Interviewer: Which surface does this antibody Fv cover on its target, a plasmid stabilization protein from Pseudomonadota?

The target sequence is: MTSVELGRGAIDDLDRITDFLMAHDADNAVERKDELLDALRVLTYAPEIGRRAGTGTRELVVGRAARGYVVRYRYVPRADVAVVISIRHQRESR

The starting heavy and light chains are: VH: EVQLVESGGGLVQPGGSLKLSCAASGFTSSNDYMNWVRQAPGKGLEWVARIGVNLGKPDTYYADSVKDRFTISRDDSKNTAYLQMNNLKTEDTAVYYCARLEWDNFKSDIYWGQGTLVTVSS VL: QTVVTQEPSLTVSPGGTVTLTCGSSTGAVTDDHVANWVQQKPGQAPRGLIGSTDHKISGTPARFSGSLLGGKAALTLSGVQPEDEAEYYCLLIVDKRFVFGGGTKLTVL

A model of the two together, with the target as the first chain:
């Protein structure tokens, strides 16, 4: 099973997203963060599911339009790891 | 400033046990990846064990030479990793370093502690 | 199991250029192996120099560079200083494990 690891940038992005949710939807912030992390589990079984998005990276869209996130990651086959590089709200992706 | 401080080393008889600690400081969040790496006297570096978090769950790996004798764990509230070493053998004598791997976008950086000496001797 | 191979020793004159290599028993080393280079001086803890093939870790002198060369990871020192005399380890990440090479002893004469 492929290991899904969060890079430093992805950890910072999650903290930023959590802060935003706490400021604007505090009652649901934890649930929304948990839903986002849970959506990444597909990478443990299908690490190549994201569309190619440049040199060695892939993008996976999770959630629905209002709560949609773009997850950028690199799959490293020889290490059998998917490294999540960044997580952004769909409005940020433009 | 990022710092890693190992402790818990000492002299122990063969068949004995020790628990090593690696306290991390200067990080903004808990470490995702803590490793133990050892160096026997006059020898090279040997990876021992790794603990990370795979989507919120502990994710552990061991070198074959220590599998079933050593257990790596972490306490994120203390930002500390541990290495429980059981059934120690003389060949486990080494300086034990903790090493932290951080992924930063498309790069990996490794940070080292100063080491703690484990001597297994009759 | 993967074996990582380094030159056991190399010698270079002060001000010279030397390249250390890091090969894998399973084939060519690529960016996917996430090669790291580590310096260790006698009696001291290891110090990270290069991560992810070519990324200089903070505090690494400019004379150190990392690359892929001829199917191996490479550490190049340009303008070698006497204080660069040390043991240099490479490591590759393979199957979620660190795999260290045997180390290269660099002598500066």

Designer: It covers the N-terminal strand, neighboring strands and parts of nearby helices. Every structure and outcome here comes from prediction, not measurement. Numbering runs sequentially along each chain; residues marked heavy or light are the antibody's, and the rest are the target's.

Interviewer: We begin with light histidine 33 to tryptophan and light valine 94 to leucine. The histidine rests on Arg78, while the valine grazes Arg78 and Ala79. Does the antibody bind better?

Designer: Yes, it is predicted to, so this becomes the baseline. Both new residues keep those contacts, and light Asp32 gains a salt bridge to Arg74. The broader ring may cover the arginine better, though neither swap is isolated.

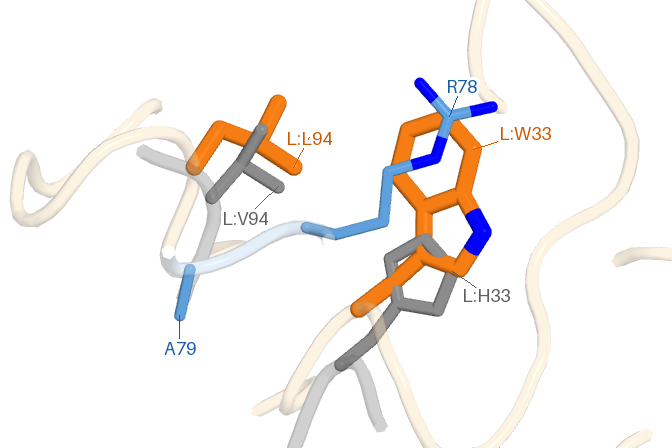
Light histidine 33 to tryptophan and valine 94 to leucine, with old side chains gray, new ones orange, and target Arg78 and Ala79 blue. Only one of the repeated predictions is pictured each time, with dashes for its possible hydrogen bonds; the text counts only contacts that most of the models share.

Interviewer: Tighter or looser after light isoleucine 93 to methionine? The isoleucine sits against Ala79.

Designer: Looser, by prediction, so the baseline stays. Methionine also touches Ala79, but the stiffer, branched isoleucine probably fits better.

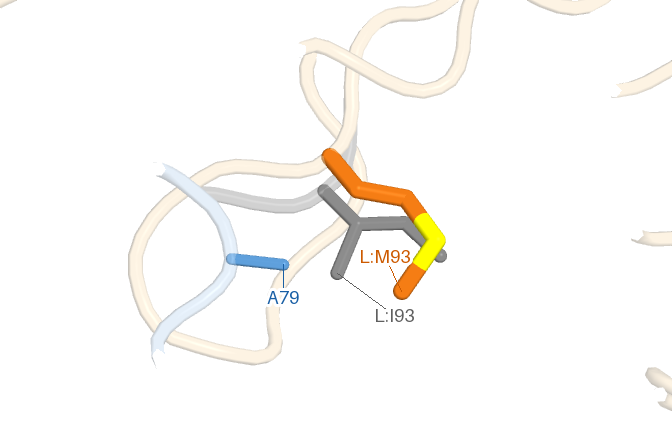
Light isoleucine 93 to methionine, beside Ala79.

Interviewer: Does heavy aspartate 109 to glutamate gain or lose affinity? The aspartate has no lasting target contact.

Designer: It gains a great deal of predicted affinity and is carried forward. Glutamate forms a salt bridge with Arg8, probably because its extra methylene brings the charge within reach.

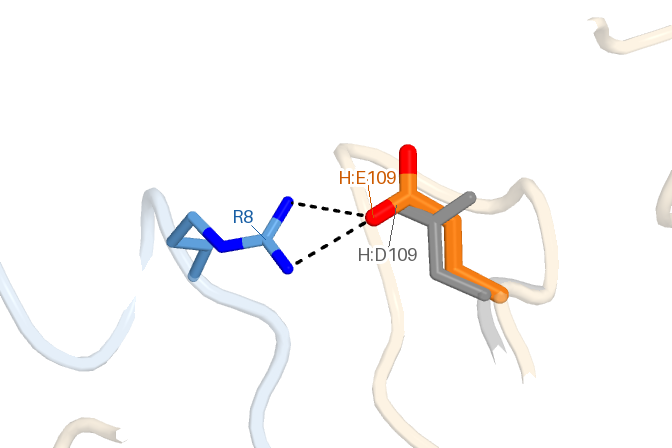
Heavy aspartate 109 to glutamate, beside Arg8.

Interviewer: Is light aspartate 32 to alanine, with light leucine 94 back to valine, an upgrade? The aspartate pairs with Arg74 and touches Pro77; the leucine brushes Arg78 and Ala79.

Designer: Yes, a predicted upgrade, and both enter the baseline. Alanine gives up the salt bridge, keeps Pro77 and adds a backbone hydrogen bond with Arg78. Light Val94 stays peripheral, while light Val34 meets Val76. A small residue may let the loop settle closer.

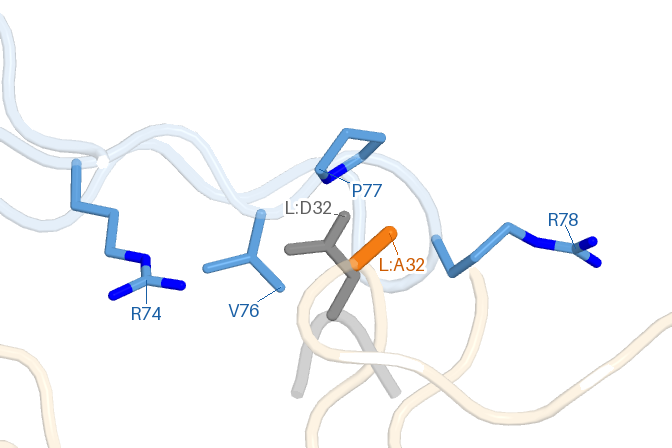
Light aspartate 32 to alanine, with Arg74, Val76, Pro77 and Arg78.

Interviewer: Is binding better with light valine 94 to tyrosine and light aspartate 95 to isoleucine? The valine skims Arg78 and Ala79; the aspartate, near Asp80, bonds backbone to backbone with Arg78.

Designer: No, it is predicted to be far worse. No reliable pose emerges, so contacts cannot explain the loss.

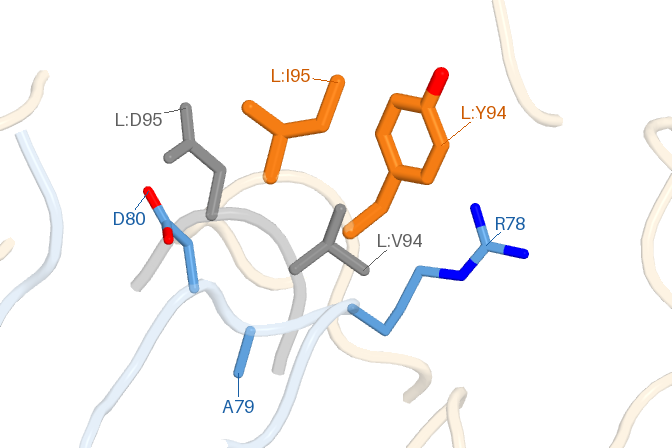
Light valine 94 to tyrosine and aspartate 95 to isoleucine, with Arg78, Ala79 and Asp80.

Interviewer: This round pairs heavy lysine 57 to arginine with light alanine 32 to valine. The lysine lies near like-charged Arg41; the alanine meets Pro77 and Arg78. Tighter or looser?

Designer: Much looser in the model. The new arginine leans on Arg41, the valine loses steady contact, and heavy Asp104 and Glu109 lose their bridges to Arg8. The whole binder appears to shift, and either swap could be responsible.

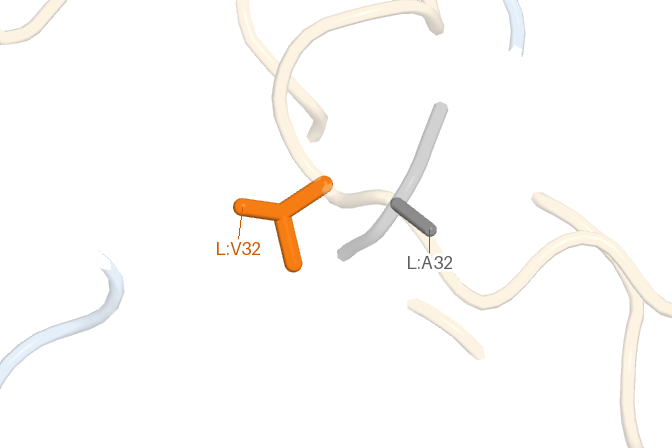
Light alanine 32 to valine, with the old binder overlaid on the new pose and no target residue near enough to draw.

Interviewer: Is affinity gained or lost with heavy asparagine 54 to glutamine and heavy tryptophan 103 to methionine? The asparagine bonds to the backbone of Thr2 and Val4; the tryptophan bonds to Glu5 and Arg8 and covers Val83.

Designer: Predicted affinity falls sharply, with no trustworthy pose. Both swaps plausibly disturb hydrogen bonds along the N-terminal strand.

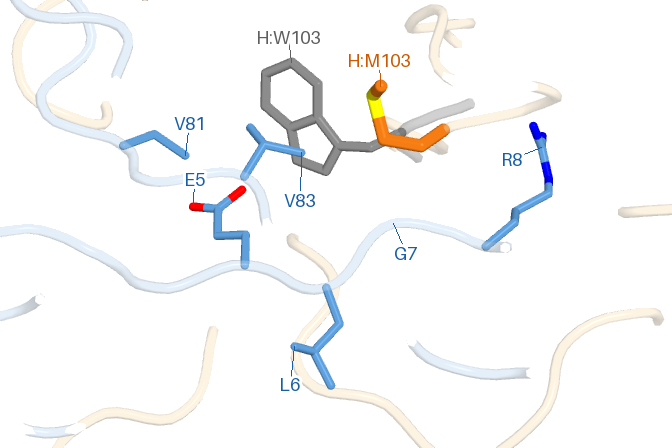
Heavy tryptophan 103 to methionine, overlaid on the earlier pose, with Glu5, Arg8, Val81 and Val83.

Interviewer: Is heavy tyrosine 33 to arginine an upgrade? The ring lies against Glu5.

Designer: No, more of a predicted sidegrade, so tyrosine stays. Arginine adds a salt bridge to Glu5, but heavy Arg50 already supplies one, so another may add little.

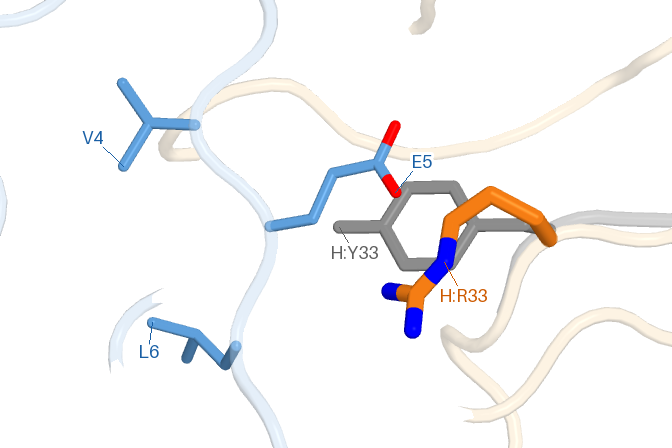
Heavy tyrosine 33 to arginine, with Val4, Glu5 and Leu6.

Interviewer: Does it bind better with light tryptophan 33 to tyrosine and light isoleucine 93 to phenylalanine? The old residues touch Arg78 and Ala79, respectively.

Designer: No, computed binding is far worse. Both contacts persist and phenylalanine also reaches Val81, but light Ala32 loses Pro77 and its backbone bond with Arg78. The added bulk may displace that neighboring loop.

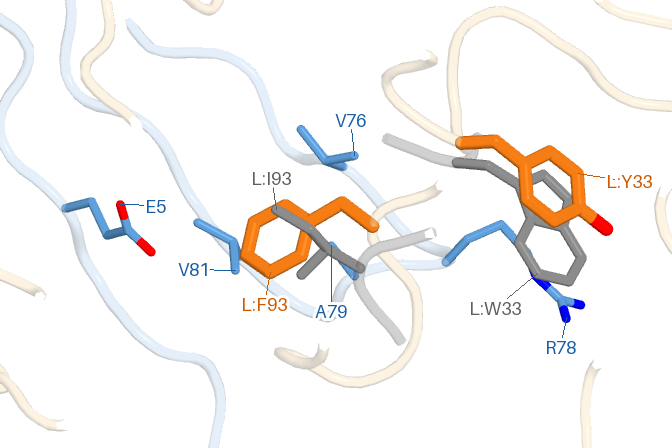
Light tryptophan 33 to tyrosine and isoleucine 93 to phenylalanine, with Arg78, Ala79 and Val81.

Interviewer: Tighter or looser after heavy tyrosine 33 to phenylalanine and heavy asparagine 54 to glycine? The tyrosine touches Glu5, and the asparagine spans Thr2 to Val4.

Designer: Looser, the prediction says. Phenylalanine still meets Glu5, while glycine only grazes Arg41. Losing the asparagine's hydrogen bonds seems the likelier cause, though the swaps come together.

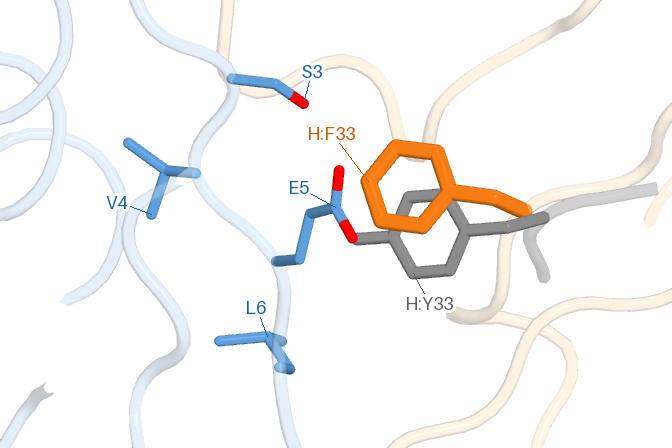
Heavy tyrosine 33 to phenylalanine, with Ser3 through Leu6.

Interviewer: Take heavy tyrosine 33 to tryptophan, at Glu5, and heavy lysine 57 to isoleucine, near Arg41. Does affinity rise or fall?

Designer: Modelled affinity falls. Isoleucine removes the like-charge pairing, and the new tryptophan bonds to Glu5 and touches Val81. However, heavy Arg50 and Trp103 lose their bonds to Glu5, suggesting that the large ring crowds out existing partners.

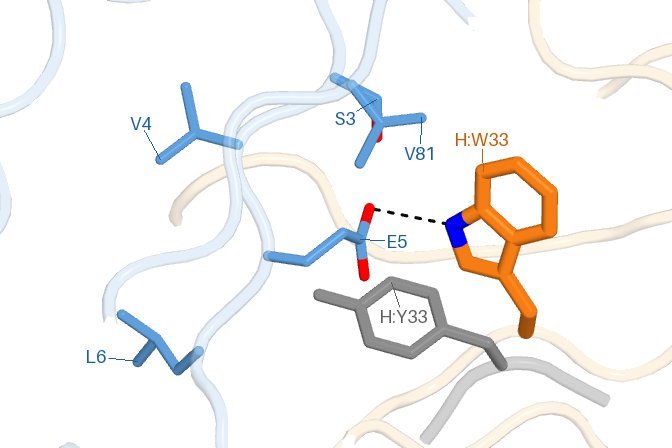
Heavy tyrosine 33 to tryptophan, with Ser3 through Leu6 and Val81.

Interviewer: Is light alanine 32 to aspartate, with light tryptophan 33 to tyrosine, an upgrade? Both old residues meet Arg78, and the alanine also touches Pro77.

Designer: No, a predicted downgrade. Both still touch Arg78, but the aspartate's backbone bonds with Ala79 instead, and light Val34 leaves Val76. The loop probably seats less well.

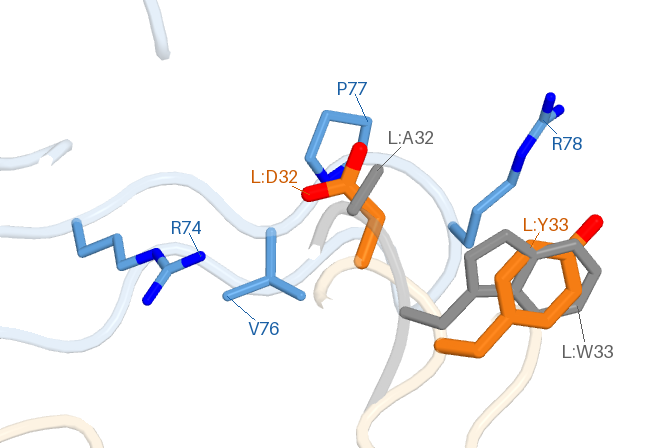
Light alanine 32 to aspartate and tryptophan 33 to tyrosine, with Arg74, Val76, Pro77 and Arg78.

Interviewer: Is binding better with heavy asparagine 31 to phenylalanine and light lysine 96 to tyrosine? The asparagine touches Leu6; the lysine contacts Met1, Ser3 and Ala79 and pairs with Asp80.

Designer: No, it is expected to be worse. Those neighbors remain, but tyrosine cannot form the Asp80 salt bridge, and heavy Asn54 lets go of Thr2 and Ser3. Either loss could matter.

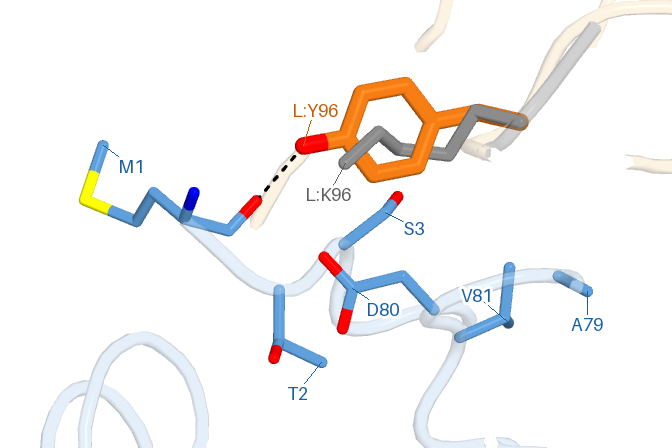
Light lysine 96 to tyrosine, with Met1, Ser3, Ala79 and Asp80.

Interviewer: Tighter or looser after heavy leucine 55 to tryptophan and light isoleucine 93 to tryptophan? The leucine nestles among Val4, Leu40 and Arg41, and the isoleucine against Ala79.

Designer: Far looser, by prediction, and without a dependable pose. The rings may be too large for these spaces.

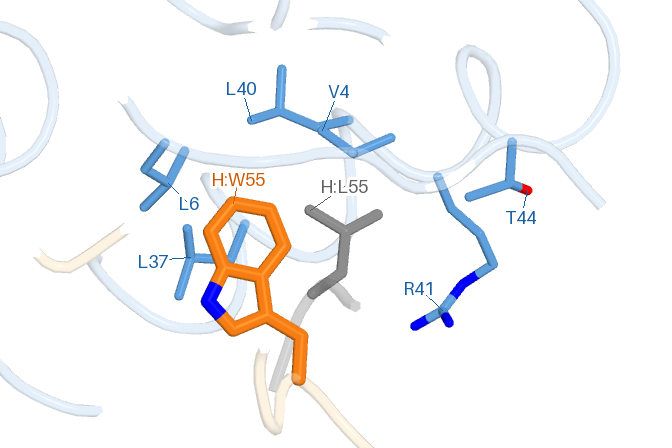
Heavy leucine 55 to tryptophan, overlaid on the earlier pose, with Val4, Leu37, Leu40 and Arg41.

Interviewer: Do heavy serine 29 to aspartate and light aspartate 31 to serine gain or lose affinity? The old serine touches Ile11; the old aspartate hardly reaches Arg74 and Val76.

Designer: They lose predicted affinity. Light Ser31 remains marginal, while heavy Asp29 leaves Ile11, perhaps because a charge suits that hydrophobic neighbor poorly.

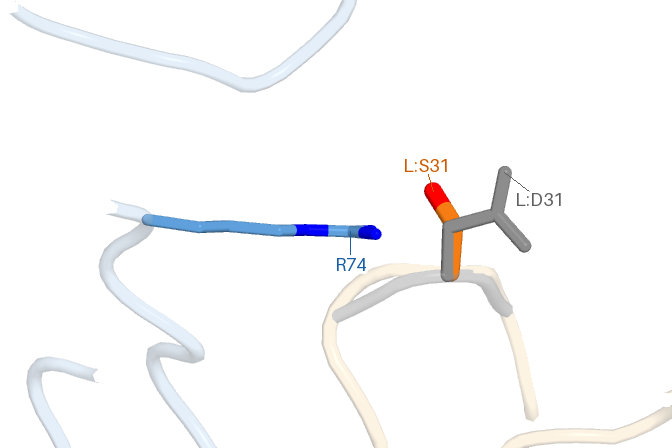
Light aspartate 31 to serine, near Arg74.

Interviewer: Is heavy asparagine 54 to serine, with heavy tryptophan 103 to isoleucine, an upgrade? The asparagine holds Thr2 to Val4; the tryptophan meets Glu5, Arg8 and Val83.

Designer: No, a large computed downgrade. Serine keeps only the Val4 bond. Isoleucine touches Glu5 and Val83 without hydrogen bonding, and heavy Asp104 and Glu109 lose their Arg8 bridges. Packing alone apparently cannot replace this polar network.

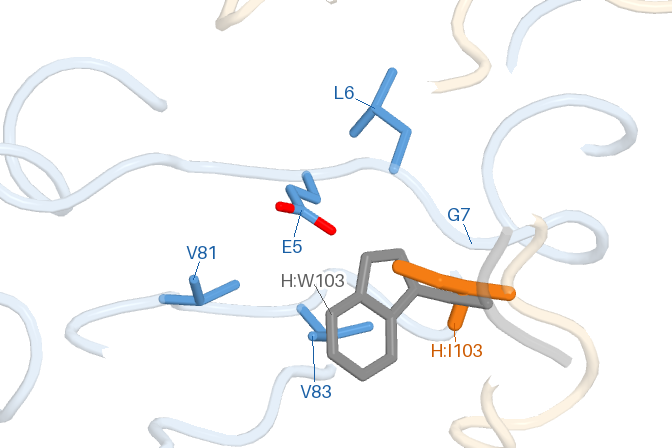
Heavy tryptophan 103 to isoleucine, with Glu5, Val81 and Val83.

Interviewer: Tighter or looser after heavy arginine 50 to asparagine and light aspartate 95 to glutamate? The arginine bonds to Ser3 and pairs with Glu5; the aspartate shares a backbone bond with Arg78.

Designer: Looser in the model. Glutamate keeps that backbone bond, but asparagine makes no lasting contact, and light Lys96 loses its Asp80 bridge. The missing charge pairs probably account for it.

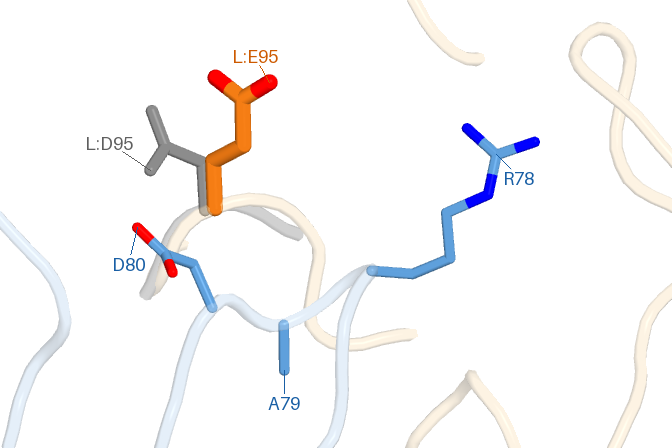
Light aspartate 95 to glutamate, with Arg78, Ala79 and Asp80.

Interviewer: Which variant ranks highest overall?

Designer: The baseline from round four, which has a confident modelled interface and is predicted to bind far better than the start. It carries heavy aspartate 109 to glutamate, light aspartate 32 to alanine and light histidine 33 to tryptophan.

Its sequences are: VH: EVQLVESGGGLVQPGGSLKLSCAASGFTSSNDYMNWVRQAPGKGLEWVARIGVNLGKPDTYYADSVKDRFTISRDDSKNTAYLQMNNLKTEDTAVYYCARLEWDNFKSEIYWGQGTLVTVSS VL: QTVVTQEPSLTVSPGGTVTLTCGSSTGAVTDAWVANWVQQKPGQAPRGLIGSTDHKISGTPARFSGSLLGGKAALTLSGVQPEDEAEYYCLLIVDKRFVFGGGTKLTVL

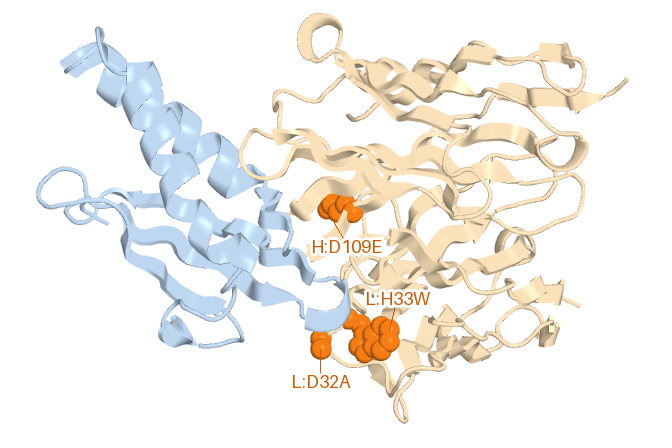
The whole final complex, target pale blue and binder pale orange, with side chains that differ from the start as orange spheres.

Interviewer: What does this target want from a binder?

Designer: The predictions favor acids around Arg8, with heavy Glu109 long enough to join heavy Glu102 and Asp104. Along the N-terminal strand, they favor heavy Arg50's positive charge, heavy Asn54's amide and heavy Trp103's hydrogen-bonding ring. From Pro77 to Asp80, they favor small light Ala32, broad light Trp33, branched light Ile93 and positive light Lys96.

Heavy position 33 tolerates tyrosine or arginine. The predictions disfavor extra bulk at light 32, light 93 and heavy 55, and new contacts that cost existing polar bonds. Most of these preferences rest on paired swaps; the clearest are glutamate over aspartate at heavy 109 and isoleucine over methionine at light 93.